The target was ribosomal protein L38e from Pyrodictium, a component of the large (50S) ribosomal subunit. The binding site lay mostly on its beta strands, where lysines and arginines mixed with nonpolar side chains.

Target sequence: MPVELKSKDEFVKVLERSTECRVKLGYRRVDTEEGSKRIRVLKVKARTPRYLYTIVFDNVDEGIEFVKSIKDKCKNLVVLDNELQDKI

Starting nanobody (VHH): QVQLVESGGGSVQAGGSLRLSCAASGYTDSIDFIAWFRQAPGKGDERVAVIDTYTGDTNYADSVKGRFTISQDNAKNTVYLQMNSLKPEDTALYYCASDIVSPNYTDEDNWGQGTQVTVSS

Predicted complex (target, then binder):
């Protein structure tokens, strides 16, 4: 079941019961007065038996710093983008 | 990158059935969810079904519950949408997308170009 978390504190709480973290770049679709556009985001995922929790960072640099702060709490950290591997 | 290619669309009469396929290629190990969406003429997108490709868990829109079934064949990296008891209001462009973050968001990293389904009276 996909679940989006809006808060870093909520995400940290689920890490204890997670078996894996995933980090990837992605996109968020934003409708503007000028039309639809896609903004680049960073997604951090925590897999549990029933749920996949995701926190989305519209600021990629903030997301990278968050991953650095929590990576030791992930039982298995998977970085899915080559661009991110040098930064985490 | 992940690429998604839909197939299996076509024209059927009301009450008929179709099976759509969503074939995934590329870095498919990065796929956590695949969803089927539809866009009817003059309407926005509707997410009709989603599957967690890791657990096999599924979820459906109320408009298709009991008529549509999403399933996967991990050996083929393919997700299917079995559509039964089709109605004219099911007429739409059907497309699949991956990396679904929330049931209520259209926040997808990859989507295909779609396959047309037309249901006549």
């Amino acid at each position: 079941m996909p679940v989006e978390l809006k808060s870093k504190d909520e995400f940290v709480k689920v890490l204890e019961r997670s078996t894996e973290c995933r980090v990837k770049l992605g996109y968020r679709r934003v409708d503007t007065e000028e039309g639809s556009k896609r903004i680049r985001v960073l997604k951090v995922k925590a897999r549990t038996p029933r749920y996949l929790y995701t926190i989305v960072f519209d600021n990629v640099d903030e997301g990278i710093e968050f991953v650095k702060s929590i990576k030791d709490k992930c039982k298995n950290l998977v970085v899915l983008d080559n661009e991110l591997q040098d930064k985490i | 990158q992940v690429q998604l290619v839909e197939s299996g669309g076509g024209s059927v009469q009301a009450g008929g059935s179709l099976r759509l396929s969503c074939a995934a290629s590329g870095y498919t190990d990065s796929i956590d969810f695949i969803a089927w969406f539809r866009q009817a003429p003059g309407k926005g997108d509707e997410r009709v079904a989603v599957i967690d490709t890791y657990t096999g868990d599924t979820n459906y829109a109320d408009s298709v519950k009991g008529r549509f079934t999403i399933s996967q064949d991990n050996a083929k990296n393919t997700v299917y949408l079995q559509m039964n008891s089709l109605k004219p209001e099911d007429t739409a462009l059907y497309y699949c997308a991956s990396d679904i973050v929330s049931p209520n968001y259209t926040d997808e990293d990859n989507w295909g170009q779609g396959t047309q389904v037309t249901v006549s009276s």

All structures and binding outcomes here were computed, not measured. Numbering is sequential along each chain and follows no antibody scheme.

In the starting model, the binder's CDR1 loop lay against target Met1, Pro2, Arg22, Leu52 and Leu80, and CDR2 met target Arg47. CDR3 supplied Val101 for packing and three aspartates for salt bridges. Each variant was built on the best design so far and compared with it.

The first variant, D52Q/Y54W, was predicted to bind much more weakly than the start. Both CDR2 residues had engaged target Arg47, Asp52 through a salt bridge and Tyr54 through packing. The variant could not be placed reliably on the target, so its contacts were unknown. The lost charge, the larger ring or both may have been responsible.

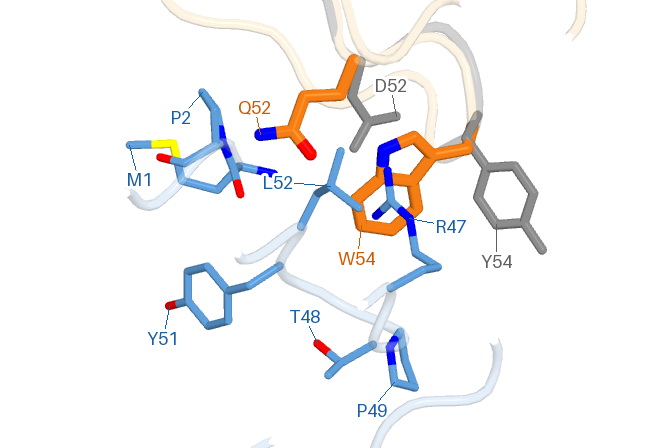
D52Q/Y54W, with old side chains in gray, new ones in orange and target residues, including Met1, Arg47 and Pro49, in blue. Here and below, any dashes link polar atoms that lie close in one sampled model; the text goes by what most predictions agree on, which may be fewer bonds.

F33L/Y54W/T55Q/D109E also had far lower predicted affinity. In the binder, Phe33 had rested on target Met1, Pro2 and Leu52, while Asp109 had paired with target Lys24 and Lys43. Glutamate keeps that charge but adds length, which can disturb a close fit. With four substitutions and no dependable model of the complex, none could be singled out.

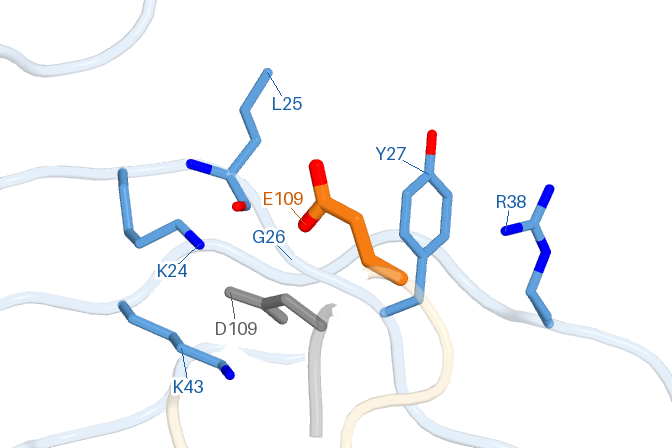
D109E beside target Lys24, Tyr27, Arg38 and Lys43.

V101P, alone in CDR3, lowered predicted affinity. The valine had nestled among target Glu4, Lys43, Thr54 and Val56, and the proline variant found no convincing placement. Proline is similar in size but restricts the backbone and lacks an amide hydrogen, so it may have bent the loop away from this patch.

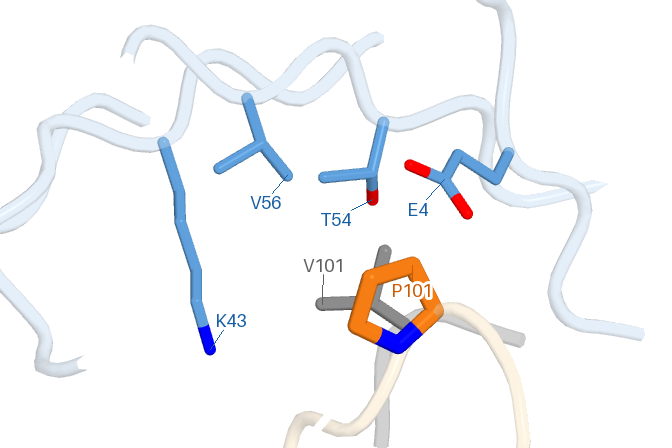
V101P among target Glu4, Lys43, Thr54 and Val56.

With S30D/D99Y/Y105E/D109F, binding was predicted to be weaker. Binder Asp99 and Asp109 had both formed salt bridges to target Lys24 and Lys43, and Asp99 also to Lys45. The new geometry was uncertain, but replacing both acids with aromatic rings plausibly left these lysines short of partners.

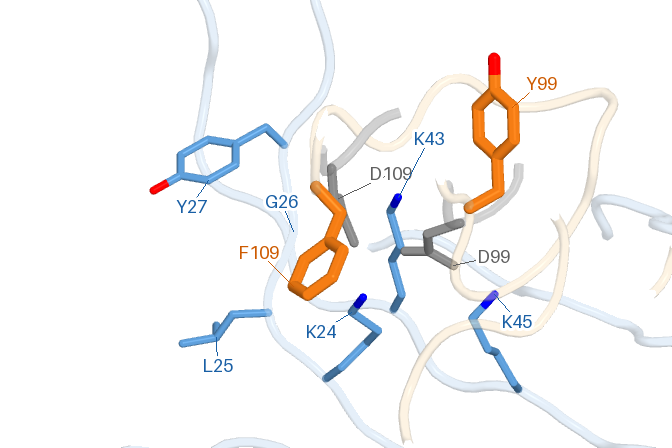
D99Y/D109F near target Lys24, Tyr27, Lys43 and Lys45.

Predicted affinity fell sharply for S30A/Y54F/D99Q/E108D, which gave no trustworthy pose. Binder Ser30 and Tyr54, previously against target Leu80 and Arg47 respectively, each lost a hydroxyl, while binder Glu108 had only grazed target Tyr27. Neutralizing Asp99 beside three target lysines was a reasonable suspect, though it was not tested alone.

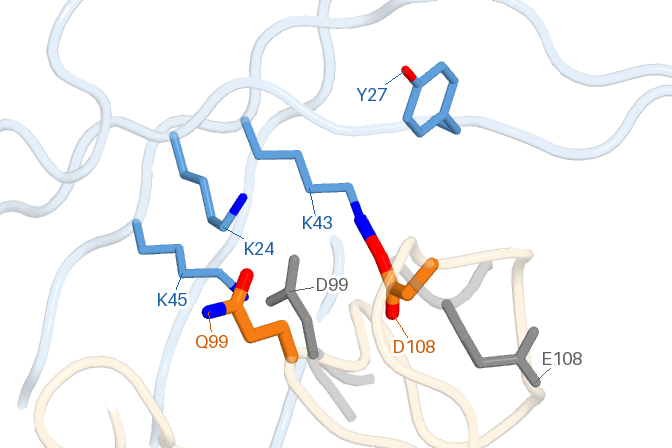
D99Q/E108D with target Lys24, Tyr27, Lys43 and Lys45.

D32F/D52Q/D99P/Y105F was predicted to bind far more weakly. Binder Tyr105 had made no lasting contact, but the other substitutions removed an acid from each CDR, taking partners from target Arg22, Arg47 and the lysine cluster. No reliable complex emerged, consistent with a poorer charge match to this basic surface.

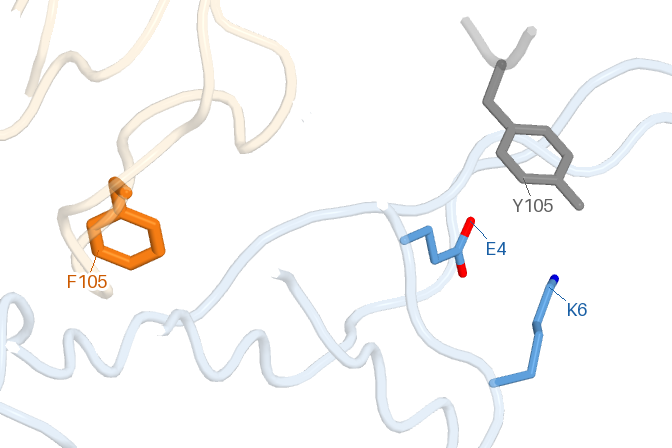
Y105F with target Glu4 and Lys6.

T55S/P103G was predicted to bind more tightly and replaced the start as the best design so far. In CDR2, Thr55 had brushed target Arg47 and Pro49, and serine brushed only Pro49. In CDR3, glycine gave up the proline's packing on target Pro2. These local losses did not explain the gain. Binder Asp109, however, acquired a salt bridge to target Arg38, perhaps because a more flexible loop could settle differently.

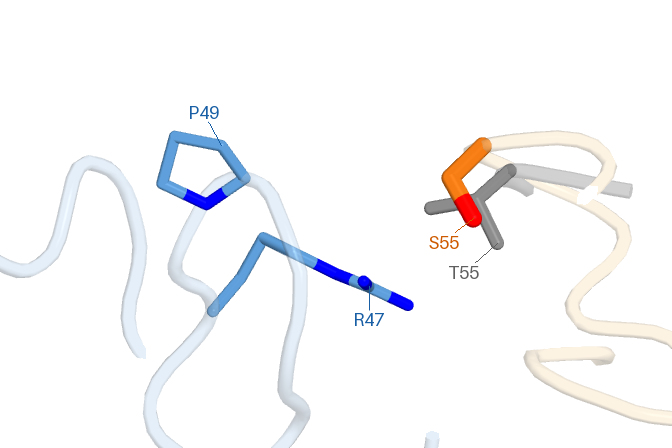
T55S beside target Arg47 and Pro49.

I100G/Y105E/T106E/E108A raised predicted affinity, and all four CDR3 substitutions were carried forward. Positions 105 and 106, previously without steady contacts, now both met target Arg29: Glu105 formed a salt bridge, and Glu106 added packing and a backbone-to-backbone hydrogen bond. Ala108 surrendered the old salt bridge to that arginine, Gly100 lost most contact with target Pro2, and binder Asp99 traded its salt bridge to target Lys43 for a backbone hydrogen bond. The fuller grip on Arg29 may have outweighed both the losses and the repulsion between Glu106 and nearby target Asp31.

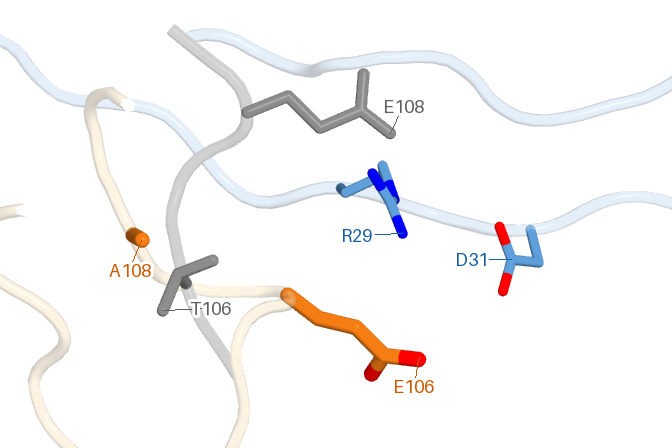
T106E/E108A with target Arg29 and Asp31.

D29Y, in CDR1, was predicted to bind much more tightly and was kept. The aspartate had made a backbone hydrogen bond to target Arg22, whereas tyrosine lay against target Leu80, where binder Tyr27 had been packing. Binder Ser30 took over the bond to Arg22, and in CDR2, Val50 gained packing on target Pro2 and Asp52 a hydrogen bond to the backbone of target Met1. A ring suits a leucine surface, and these distant changes suggested that it also helped seat the whole binder.

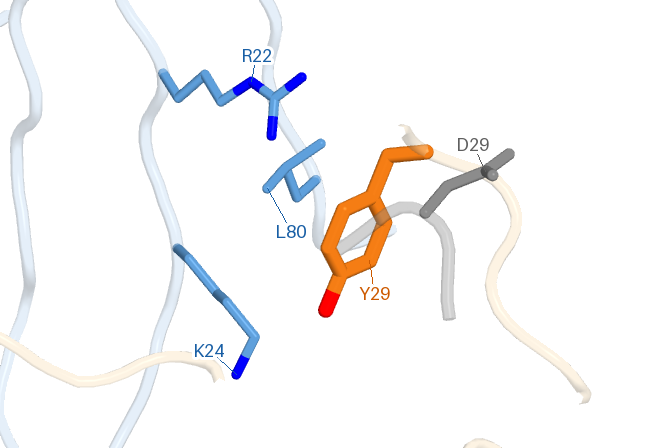
D29Y near target Arg22, Lys24 and Leu80.

S30R/Y54R/S102G/D109K had much lower predicted affinity. It put positive charges at three binder positions that had faced positive target residues: 30 at Arg22, 54 at Arg47, and 109 at Lys24 and Lys43. Repulsion and the loss of the Asp109 salt bridges were likely causes, although the model was too uncertain to show new contacts.

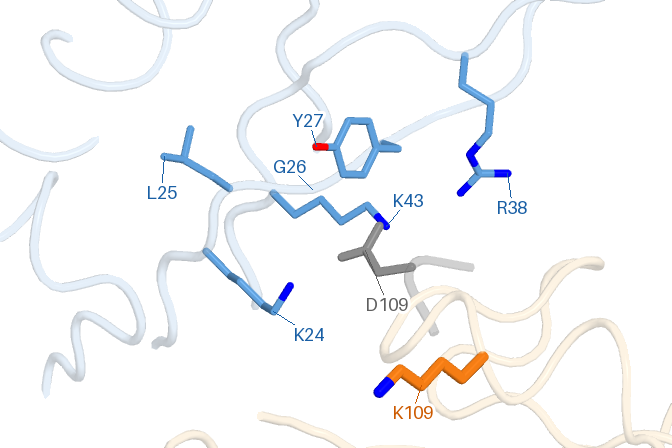
D109K beside target Lys24, Tyr27, Arg38 and Lys43.

The CDR2 variant V50F/D57E was predicted to bind far more weakly. Phe50 touched target Met1 and Pro2, as valine had. Glu57 stayed against Met1 but lacked the aspartate's salt bridge to target Arg50, and binder Asp52 no longer packed against Met1. Larger side chains may have crowded the target's N-terminus, even with their chemical character preserved.

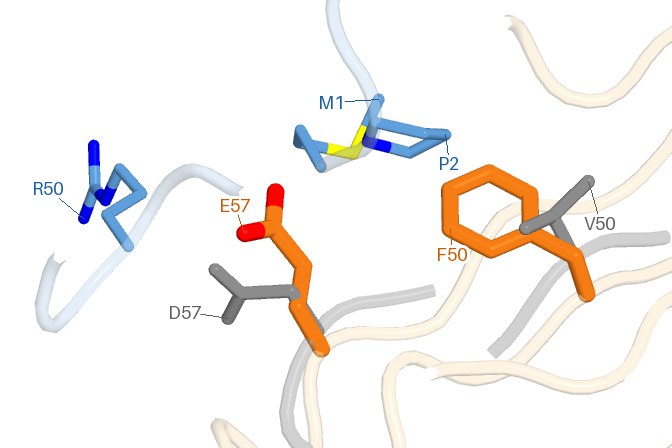
V50F/D57E with target Met1, Pro2 and Arg50.

For D52A/Y54W/D107G/D109N, predicted affinity dropped steeply, and the binder's position was unresolved. Its Asp52 had linked target Met1 and Arg47, while its Asp109 had held target Lys24, Lys43 and the backbone of Tyr27. Neither alanine nor asparagine can form those salt bridges. Tryptophan at 54 again accompanied a large loss, but never appeared alone.

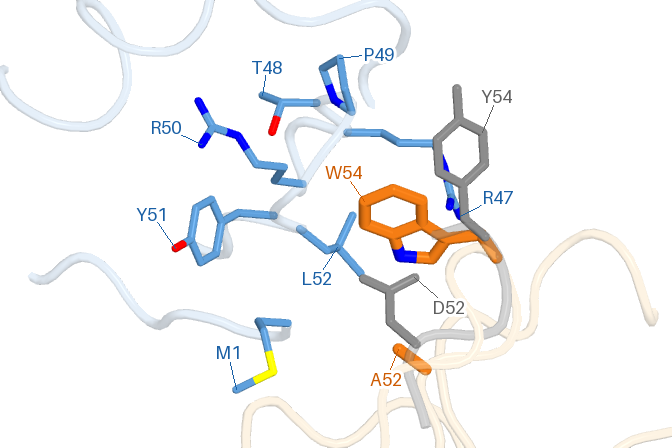
D52A/Y54W near target Met1, Arg47, Pro49 and Arg50.

F33M/Y54R/S102N/D107G was predicted to bind more weakly. Binder Met33 retained the packing on target Pro2 and Leu52, Gly107 kept the backbone bond to target Lys43, and Asn102 added a hydrogen bond to target Glu4. Binder Arg54 reached target Glu20 for a salt bridge, but also sat close to target Arg22 and Arg47. That repulsion, along with Val50 and Asp52 losing their hold on target Met1, may have outweighed the new bonds.

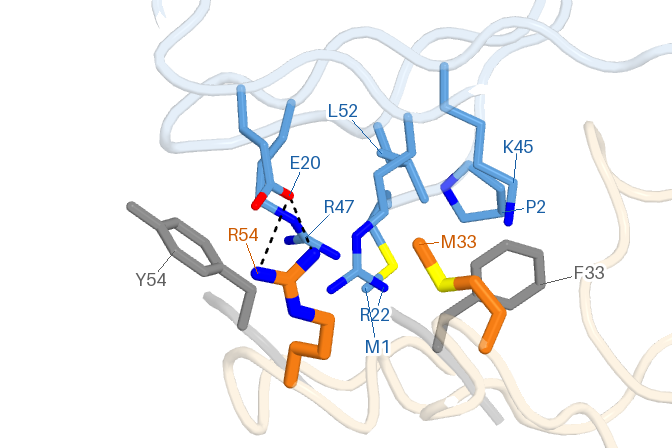
F33M/Y54R with target Pro2, Glu20, Arg22, Arg47 and Leu52.

S30D by itself made predicted affinity much lower. In CDR1, the serine's backbone hydrogen bond to target Arg22 gave way to aspartate resting on target Leu80, a poor neighbor for a charge. Binder Gly100 also lost its backbone bond to target Lys45. Binder Asp32 and Asp99 both gained salt bridges, so extra charge pairing apparently could not make up for the altered fit.

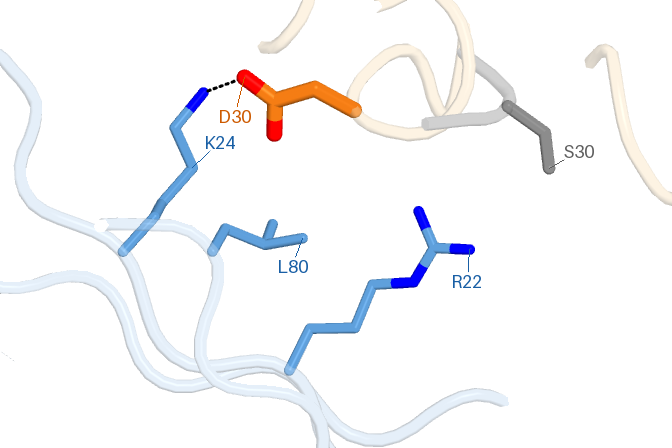
S30D near target Arg22, Lys24 and Leu80.

V101F was predicted to bind much more weakly. The phenylalanine left the valine's place among target Glu4, Lys43, Thr54 and Val56, instead touching target Pro2 and making a backbone hydrogen bond to target Lys45. Meanwhile, CDR2 lost packing on target Met1 and Pro2. The ring was probably too large for the original niche.

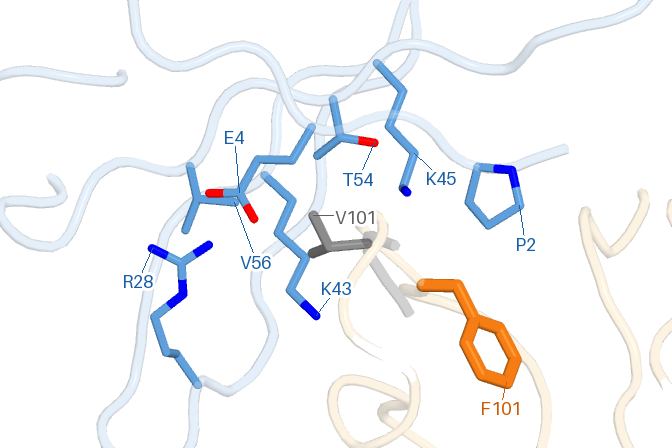
V101F with target Pro2, Glu4, Lys43, Lys45, Thr54 and Val56.

Y29F, which removed only a hydroxyl, lowered predicted affinity. Phenylalanine still covered target Leu80, reached target Val78, and took over from binder Ser30 in bonding to target Arg22. Further away, binder Val50 lost packing on target Pro2, and Asp52 on target Met1. The tyrosine had shown no hydrogen bond to the target, so its advantage had no clear local explanation.

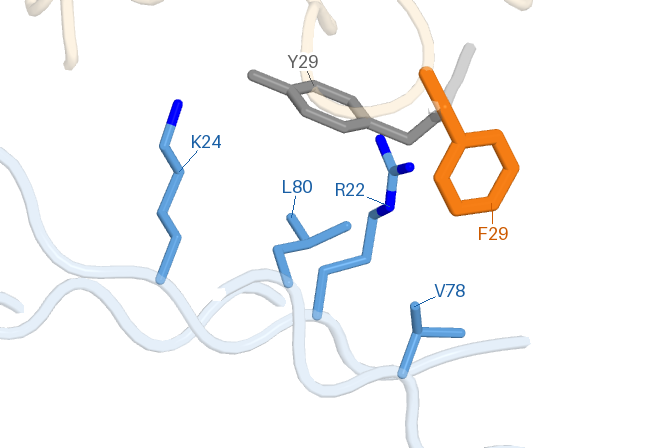
Y29F beside target Arg22, Lys24, Val78 and Leu80.

With S55L, predicted binding was far weaker. The CDR2 serine had only skimmed target Met1, Pro49 and Arg50, whereas leucine pressed against Arg50. Nearby, binder Asp52 lost both its hydrogen bond and its packing with Met1, suggesting that the added bulk displaced more useful contacts.

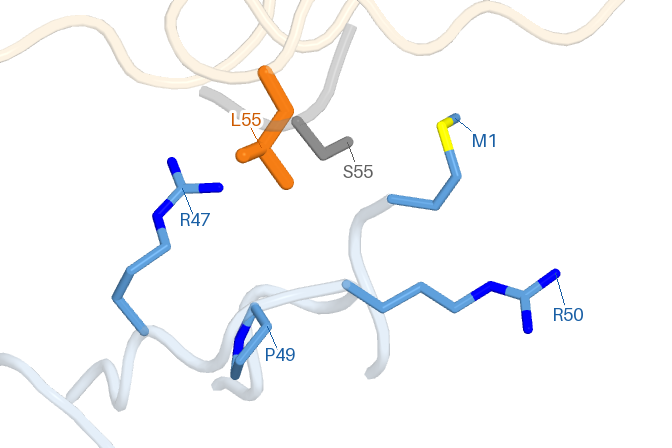
S55L near target Met1, Arg47, Pro49 and Arg50.

G100R/E105D had far lower predicted affinity and yielded no credible complex. In CDR3, Gly100 had made a backbone hydrogen bond to target Lys45, and Glu105 a salt bridge to target Arg29. Arginine may have brought unwelcome bulk and charge to the lysine cluster, and the shorter aspartate may have reached Arg29 less easily.

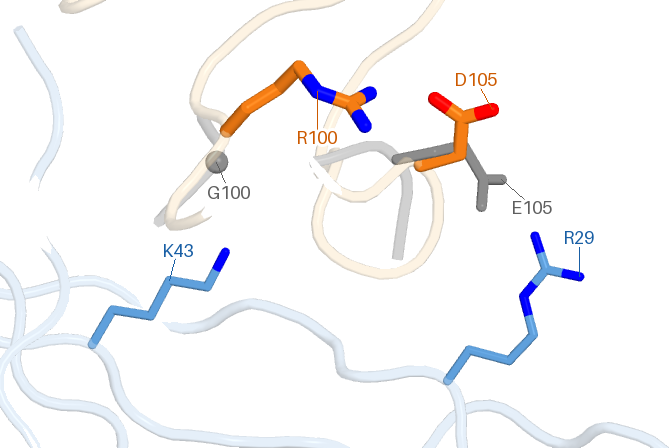
G100R/E105D with target Arg29 and Lys43.

The best design overall was D29Y/T55S/I100G/P103G/Y105E/T106E/E108A. It was predicted to bind much more tightly than the start, and its interface was modelled with confidence.

Final sequence: QVQLVESGGGSVQAGGSLRLSCAASGYTYSIDFIAWFRQAPGKGDERVAVIDTYSGDTNYADSVKGRFTISQDNAKNTVYLQMNSLKPEDTALYYCASDGVSGNEEDADNWGQGTQVTVSS

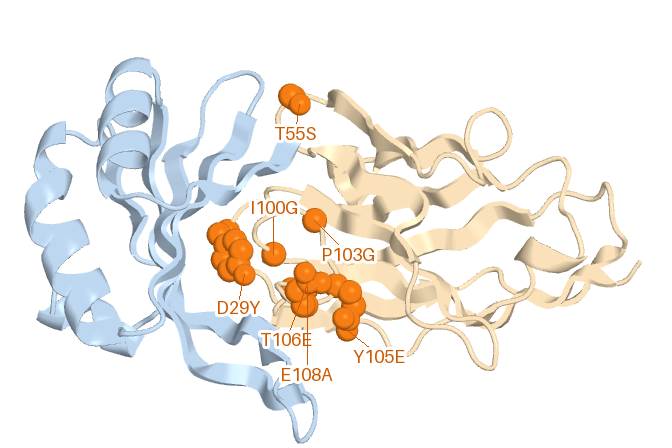
The whole final complex, with the target in pale blue, the binder in pale orange and side chains that differ from the start as orange spheres.

The predictions favored a binder with acids placed precisely against the target's basic residues: Asp32 at Lys45, Asp52 at Arg47, Asp57 at Arg50, Glu105 at Arg29, and Asp109 at Lys24 and Lys43. Aromatic and nonpolar binder residues supplied the packing, with Tyr29 on target Leu80, Phe33 and Val50 around target Pro2, Tyr54 on target Arg47 and Pro49, and the compact Val101 against target Thr54 and Val56. Backbone hydrogen bonds from Ser30 and much of CDR3 completed the interface. Small residues at binder positions 55, 100, 103 and 108 belonged to the favored combinations, though none was introduced alone.

The predictions disfavored variants that stripped out the paired acids or added arginine or lysine opposite this basic surface. Among single substitutions, they argued against aspartate at 30, leucine at 55, proline or phenylalanine at 101, and phenylalanine in place of Tyr29. Above all, they favored preserving the close fit of CDR2 around target Met1, since several variants that gained contacts elsewhere while loosening it were predicted to bind more weakly.